Designing an antibody Fv against a DUF4160 protein

The target is a DUF4160 domain-containing protein from Caulobacteraceae.

Target sequence: MPTIAFFYGIAIRMYFNDHAPAHVHAYHGGLEARFDIATGKMIDGRLGRKQRKIVENWILMYGRELNAAWTAVRNDETPERIPGPDTDHDI

Starting Fv, with its heavy (HC) and light (LC) chains each numbered sequentially: VH: EVQLVESGGGLVQPGGSLRLSCAASGFNFLFFKMNWVRQAPGKGLEWVGQISTFVDDYTTHYAESVKGRFTISRDDSKNSLYLQMNSLKTEDTAVYYCARMVRKPKSIDYWGQGTTVTVSS VL: DIVMTQTPLSLSVTPGQPASISCKSSQSLLDSDGKNLLNWVLQKPGQSPQRLIYEASNRSSGVPDRFSGSGSGTDFTLKISRVEAEDVGVYYCMQLLSLPTFGQGTKLEIK

The predicted pose of the binder on its target:
């Protein structure tokens, strides 16, 4: 279960060989929720209101990278780490 | 590419009011603290104030010279930063820049082109 | 407020020669991670400011390697190994340990 990103105390993880649709798990403060990669929306679980807003918007920023990570974990490969939302990426 | 475009500058009399805008594009505006920085004619850079993000409940801070007269706000749905300036003084005459703050690495990395405010009788 | 003091306030340099600008802060700029929260900013004539250096010594993307930042704590230096005509402008140090404050600026001219 690789951690693919960490920001604002939120851990973003994927499970190897997980079921469709493509999703991530977000962990914060003992809470867990699953998020759809394609829409950025929470599927189930719970997070604080701010943490949910952070994760939903972060997913929309990194859709391509998240899909690549999903493909990697479905092939039992280690996915690349993805930056946080307020990192200097230089465009 | 990251762009910040200020507007709303102009000529105003002492005691008057003016509202500046900064339109942001090329990045996810809602995650970045934003600053206003000004430069009086022939002078150096002076920080005016800062607004945080939704993560920190949009808290604001101001330089003592403008506290109580200036108000910073933002509208994340419009990717826009604002500076409401009231009770303007001749000392407020300056070019006003909006500037993006990055948390990692902590810095001010992008600046707009500036908008000119002239406070004169 | 953290006070930032630059020296010299004006500098006139023959092209191809080195330049050095000092910046001192009224208190240490080291954060809890051991990073010096000091930026160097250049404002070329008629232009808006632009970031040159972050964390005291890291060049921004596109900044030539003739620019280097050094120092720690309260004493910082910006060096230009060989000054070129395009380097003219005003250089500011700025601290970000707290709410931003700027040095007075150092005007660089070609003689």
């Amino acid at each position: 279960m690789p951690t693919i990103a960490f920001f604002y105390g939120i851990a973003i993880r994927m499970y190897f060989n997980d079921h469709a649709p493509a999703h991530v798990h977000a962990y914060h403060g003992g809470l867990e929720a699953r998020f759809d990669i394609a829409t950025g929306k929470m599927i189930d679980g719970r997070l604080g209101r701010k943490q949910r807003k952070i994760v939903e918007n972060w997913i929309l920023m990194y859709g391509r990278e998240l899909n690549a990570a999903w493909t990697a974990v479905r092939n039992d490969e280690t996915p690349e780490r993805i930056p946080g939302p307020d990192t200097d990426h230089d465009i | 590419e990251v762009q910040l475009v200020e507007s709303g500058g102009g000529l105003v009399q002492p005691g008057g009011s003016l509202r500046l805008s900064c339109a942001a594009s090329g990045f996810n505006f809602l995650f970045f603290k934003m600053n206003w920085v000004r430069q009086a004619p022939g002078k150096g850079l002076e920080w005016v104030g800062q607004i945080s993000t939704f993560v920190d409940d949009y808290t604001t801070h101001y330089a003592e010279s403008v506290k109580g007269r200036f108000t910073i706000s933002r509208d994340d749905s419009k990717n826009s930063l604002y500076l409401q300036m009231n009770s303007l003084k001749t000392e407020d005459t300056a070019v006003y820049y909006c500037a993006r703050m990055v948390r990692k690495p902590k810095s001010i990395d992008y600046w707009g082109q500036g908008t000119t405010v002239t406070v004169s009788s | 407020d953290i006070v930032m003091t630059q020296t010299p306030l004006s500098l006139s340099v023959t092209p191809g020669q080195p330049a050095s600008i000092s910046c001192k802060s009224s208190q240490s700029l080291l954060d809890s991670d051991g990073k010096n929260l000091l930026n160097w900013v250049l404002q070329k004539p008629g232009q808006s400011p632009q970031r040159l250096i972050y964390e005291a010594s890291n060049r921004s993307s596109g900044v030539p390697d003739r620019f280097s930042g050094s120092g720690s704590g309260t004493d910082f230096t910006l060096k230009i190994s060989r000054v070129e005509a395009e380097d003219v402008g005003v250089y500011y140090c700025m601290q970000l340990l707290s709410l931003p404050t700027f040095g007075q600026g150092t005007k660089l001219e070609i003689k």

All structures and binding outcomes here are computer predictions rather than measurements.

What happens when LC S61->G removes a small hydroxyl side chain from CDR-L2? The predicted stability of the complex is about the same, so the starting design remains the baseline. Serine only grazes target D90, and glycine does likewise, which suggests that the hydroxyl contributes little.

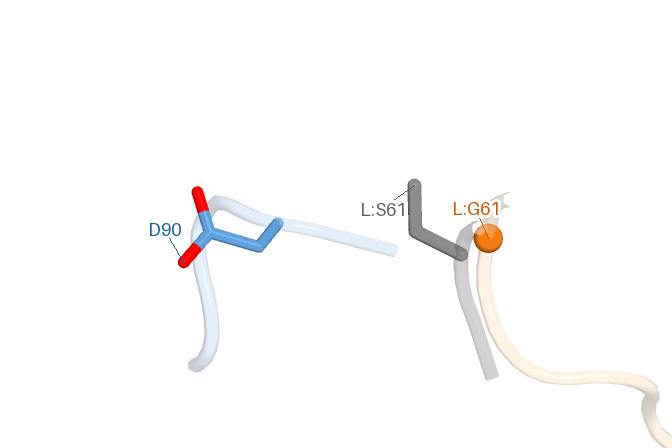
LC S61->G beside target D90, with the old side chain in gray, the new one in orange and target residues in blue. The close-ups each come from a single predicted structure, whose polar contacts are dashed; some don't hold up in repeat predictions, and the text doesn't count them.

How does the complex respond to HC Y58->T, which trades an aromatic ring in CDR-H2 for a short polar group? Its predicted stability hardly moves, and the baseline stays. Tyrosine brushes target K53, while threonine makes no lasting contact. Such a marginal touch appears dispensable.

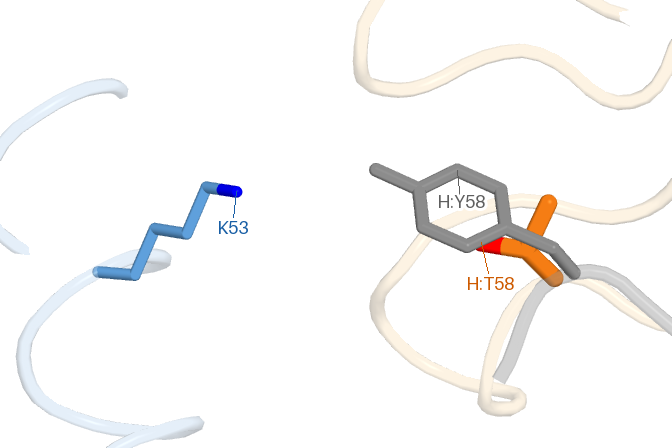
HC Y58->T, shown with target K53.

What about HC K104->V, replacing a long, positive side chain in CDR-H3 with a compact, nonpolar one? This mutation is predicted to stabilize the complex, and the variant becomes the baseline. The lysine backbone hydrogen-bonds to the backbone of target D88. Valine keeps that bond and adds one to the backbone of target D86.

Lysine might seem the natural partner for this acidic loop, but it forms no salt bridge here. Valine branches at its beta carbon and favors an extended backbone, so it may help shape CDR-H3 for pairing with the target's main chain.

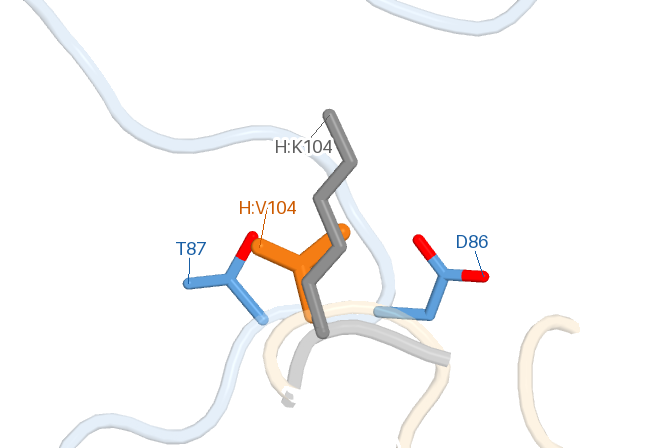
HC K104->V alongside target D86 and T87.

Does a larger, hydrophobic residue in CDR-L2, LC S61->I, make a difference? The mutation is predicted to be roughly neutral and is not kept. In the current baseline, serine rests against target D90, and isoleucine does the same. Extra hydrocarbon probably has little to offer a charged aspartate.

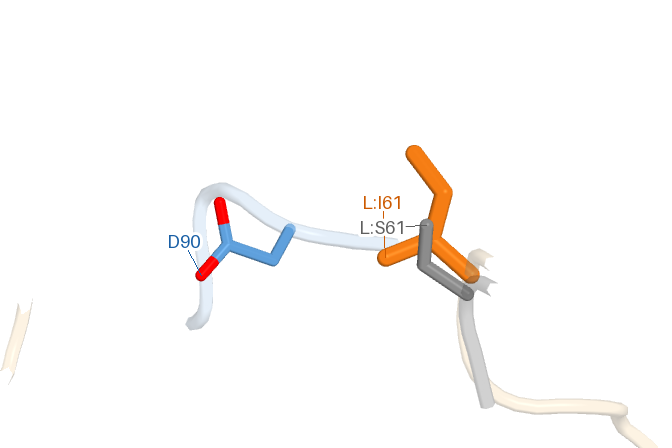
LC S61->I next to target D90.

What follows if HC N28->P in CDR-H1 is combined with HC V104->Y? The pair is predicted to destabilize the complex, so the baseline holds. Proline lies against target M61, as asparagine does. Tyrosine retains the backbone hydrogen bond to target D88 but loses the one to D86. That loss fits the idea that valine shapes the loop, although proline's rigid ring could carry a cost of its own.

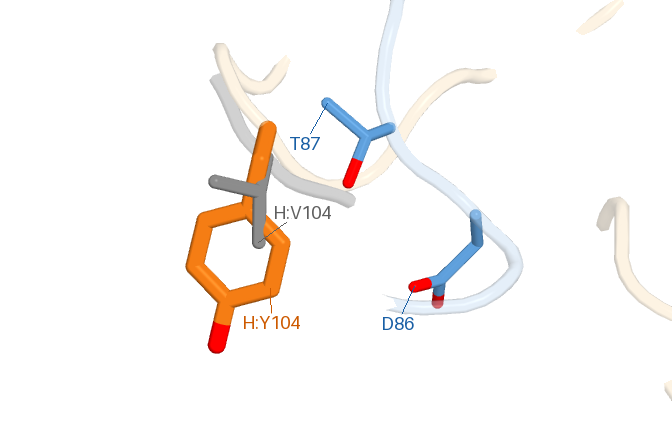
HC V104->Y with target D86 and T87.

How does a variant fare with HC V55->F in CDR-H2 and HC R103->L in CDR-H3? It is predicted to destabilize the complex greatly and is dropped. Phenylalanine preserves valine's contacts with target Y8 and I54 and its backbone hydrogen bond to target K50, while HC L30 gains a contact with target K53.

The visible loss is at HC position 103. Arginine lies against target Y8 and D86, hydrogen-bonds to Y8, and holds D86 through both a salt bridge and a backbone hydrogen bond. Leucine, with no charge or side-chain donors, merely skims D86. This plausibly explains much of the result, but the bulkier phenylalanine may also contribute.

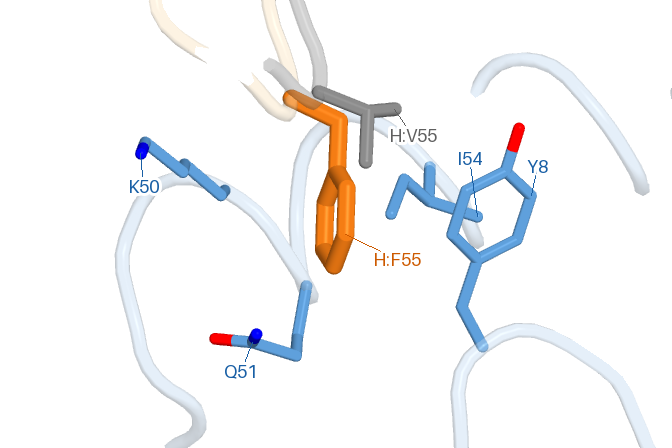
HC V55->F among target Y8, K50, Q51 and I54.

What if both mutations fall in CDR-H1, as HC N28->P and HC L30->I? Together they are predicted to destabilize the complex, and neither is kept. Proline still meets target M61, and isoleucine meets target N57 just as leucine does, so the contacts do not explain the outcome. Proline might restrict the loop unfavorably, but it is not tested alone.

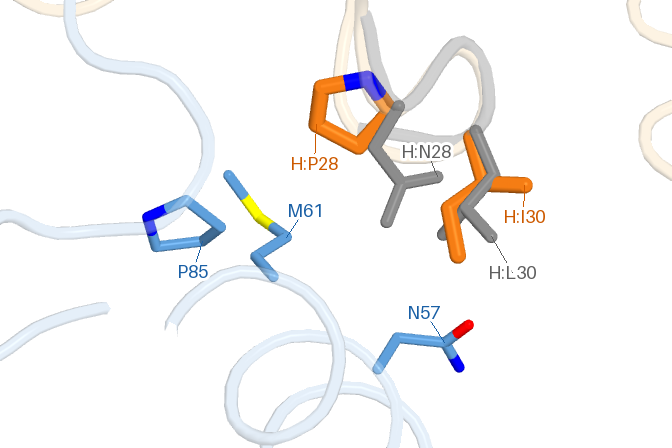
HC N28->P and HC L30->I near target N57, M61 and P85.

Where does the pairing of HC R103->W with LC S61->K lead? The prediction is a destabilized complex, leaving the baseline in place. Tryptophan keeps arginine's packing and backbone hydrogen bond with target D86, but gives up the salt bridge and the contacts with target Y8. Lysine sits against target D90 as serine does, without forming a salt bridge. A large ring thus seems a poor substitute for arginine's charged tip, though the two mutations cannot be separated.

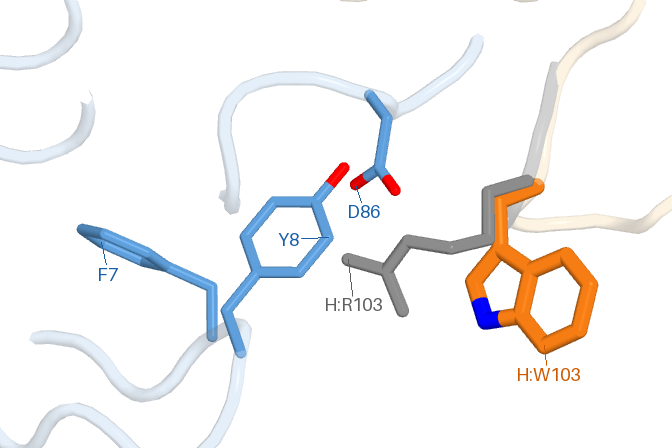
HC R103->W with target F7, Y8 and D86.

What is the effect of HC F31->V in CDR-H1 together with HC Y58->F? These mutations are predicted to destabilize the complex and are set aside. HC F31 spans target I54, N57 and M61 on a helix and P85 on a loop, whereas valine no longer reaches N57. At HC position 58, the faint contact with target K53 disappears.

Elsewhere, HC V55 loses target I54 and HC V102 loses target T87, although HC N28 gains a hydrogen bond to target N57. Since threonine is tolerated at HC position 58, the loss of the broad HC F31 ring is the likelier cause.

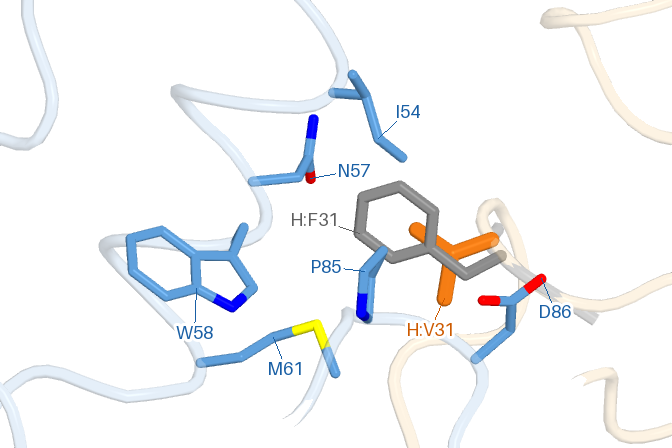
HC F31->V facing target I54, N57, W58, M61, P85 and D86.

Suppose HC F31->Y adds a hydroxyl while HC R103->G removes a side chain: what then? A large destabilization is predicted, and the baseline stands. Tyrosine keeps all of phenylalanine's contacts and adds a hydrogen bond to the backbone of target I54. Of arginine's interactions, glycine retains only the backbone bond to target D86. The missing side chain and a more flexible loop probably dominate, leaving the value of tyrosine alone unknown.

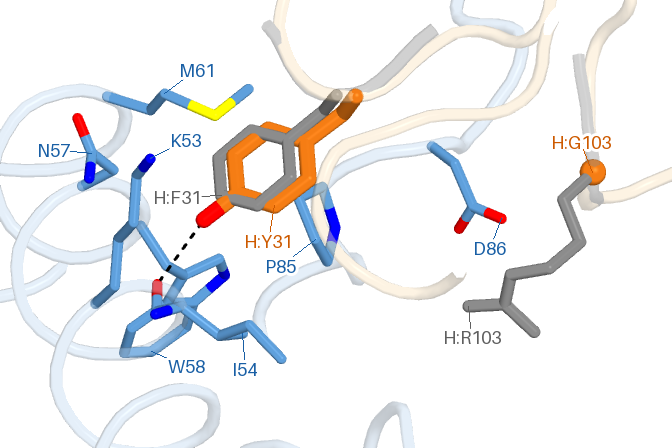
HC F31->Y and HC R103->G, with target residues including I54, N57, M61 and D86.

How do the neighboring mutations HC R103->L and HC V104->D play out? They are predicted to destabilize the complex and are not carried forward. Leucine makes only glancing contact with target Y8 and D86, losing arginine's salt bridge and hydrogen bonds. Aspartate keeps valine's backbone bond to target D88 but not to D86. Removing a positive charge and adding a negative one is also likely to suit this acidic loop poorly.

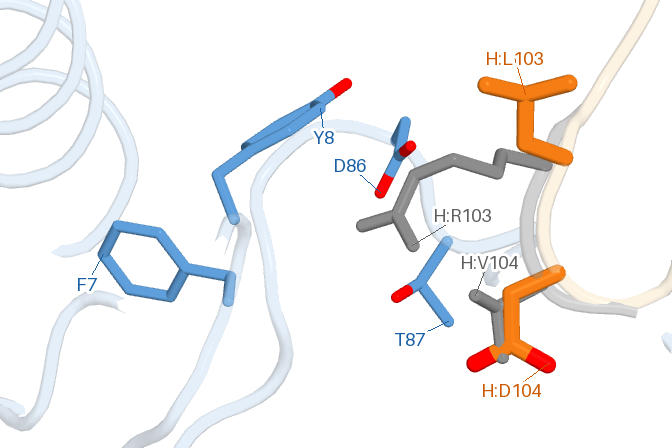
HC R103->L and HC V104->D beside target F7, Y8, D86 and T87.

What comes of HC F54->D in CDR-H2 combined with HC R103->V? The variant is predicted to destabilize the complex severely and is discarded. It cannot be placed reliably on the target, so its contacts are unknown. In the baseline, HC F54 leans on target K53 and I54, and HC R103 engages target Y8 and D86. Losing both side chains may weaken the modelled hold on the helix and the acidic loop at once.

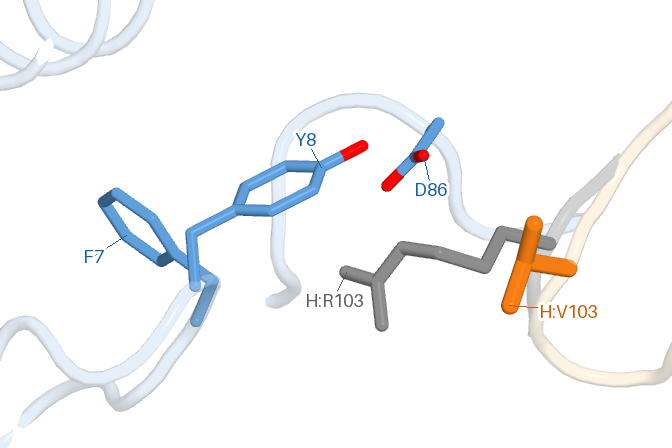
HC R103->V near target F7, Y8 and D86, with the variant superimposed on the baseline's pose.

What does a positive charge do when it arrives as HC V104->R? This mutation is predicted to destabilize the complex, so valine stays. Arginine keeps the backbone hydrogen bond to target D88, loses that to D86 and forms no salt bridge, much like the original lysine. With no second mutation to cloud the comparison, it suggests that shape matters more than positive charge at this position.

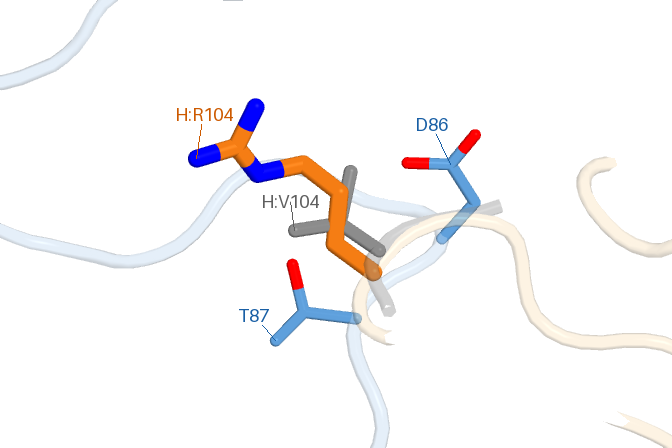
HC V104->R alongside target D86 and T87.

How about two conservative mutations, HC T53->S in CDR-H2 and HC D109->N in CDR-H3? They are predicted to stabilize the complex, and both enter the baseline. Neither threonine nor serine at HC position 53 makes a persistent target contact. HC D109, however, puts a negative charge near target D88, and the similarly sized, neutral asparagine hydrogen-bonds to it instead.

Turning repulsion into a hydrogen bond is the likeliest explanation, though an indirect effect of serine remains possible. HC V104 also loses its backbone bond to target D86, so that bond alone cannot be what decides predicted stability.

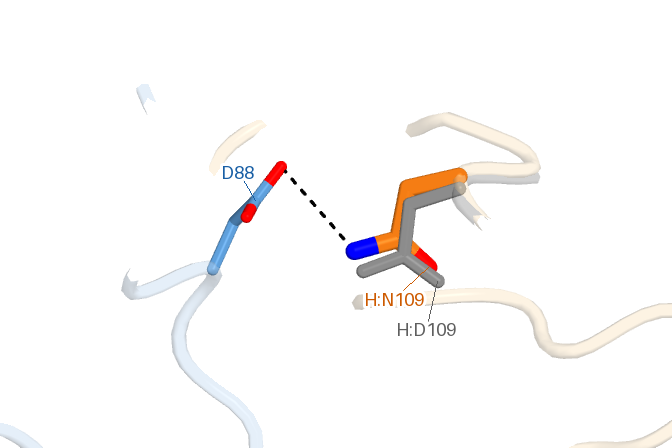
HC D109->N next to target D88.

What results from HC V102->N in CDR-H3 along with the framework mutation LC Y54->M? Predicted destabilization follows, and the baseline is unchanged. Valine contacts target T87 and D88, while asparagine keeps only D88. Methionine rests against target I91, as tyrosine does. The lost packing with the target threonine may be responsible, but so may the exchange of a flat ring for a flexible chain.

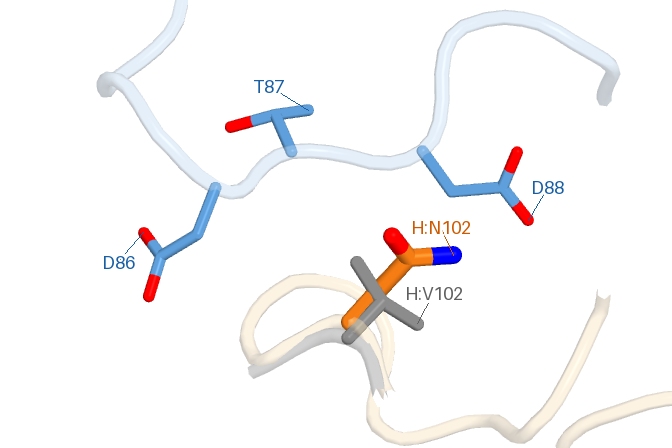
HC V102->N with target D86, T87 and D88.

What happens when two phenylalanines change together, through HC F31->M and HC F54->Y? The pair is predicted to destabilize the complex sharply and is not adopted. In the baseline, HC F31 covers target I54, N57, M61 and P85, while HC F54 lies along target K50, K53 and I54. The variant's position on the target is too uncertain for contacts to be compared. Added flexibility or an extra hydroxyl might upset the fit to the helix, but neither can be singled out.

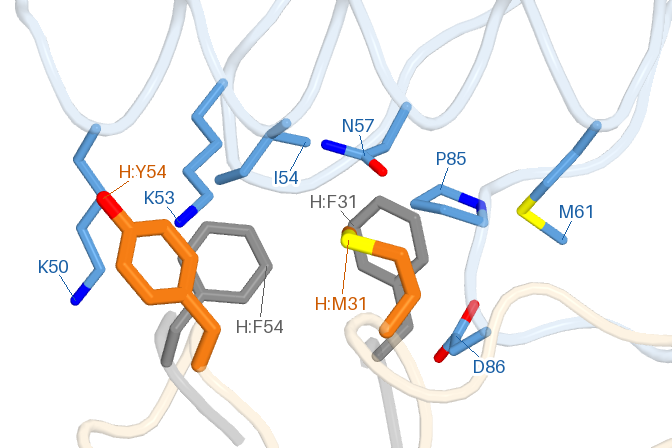
HC F31->M and HC F54->Y, with target residues including K50, K53, I54, N57, M61 and P85.

The best design overall carries HC T53->S, HC K104->V and HC D109->N, which together are predicted to stabilize the complex greatly relative to the start. Its interface is modelled with confidence.

Final sequence: VH: EVQLVESGGGLVQPGGSLRLSCAASGFNFLFFKMNWVRQAPGKGLEWVGQISSFVDDYTTHYAESVKGRFTISRDDSKNSLYLQMNSLKTEDTAVYYCARMVRVPKSINYWGQGTTVTVSS VL: DIVMTQTPLSLSVTPGQPASISCKSSQSLLDSDGKNLLNWVLQKPGQSPQRLIYEASNRSSGVPDRFSGSGSGTDFTLKISRVEAEDVGVYYCMQLLSLPTFGQGTKLEIK

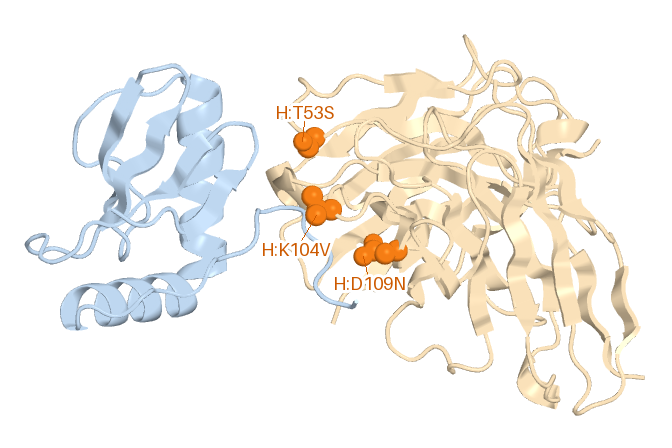
The whole final complex, with the target in pale blue, the binder in pale orange and the side chains that differ from the start as orange spheres.

So what does this target want from a binder? Along its helix from K50 to M61, the predictions favor nonpolar packing from phenylalanines at HC 31 and 54, supported by HC L30 and V55, with HC D57 forming a salt bridge to target K50.

At the target's acidic loop, they favor arginine at HC 103 to engage target D86 and nearby Y8, compact valines at HC 102 and 104, and a neutral hydrogen-bond donor at HC 109, which joins LC R51 in meeting target D88. HC 58 and LC 61 appear tolerant of change.

The predictions argue against acidic residues facing that loop, long charged or aromatic side chains at HC 104, and replacing HC R103 or the two phenylalanines, and more tentatively against proline at HC 28. Much of this evidence comes from paired mutations, with the preference for valine at HC 104 the most directly supported.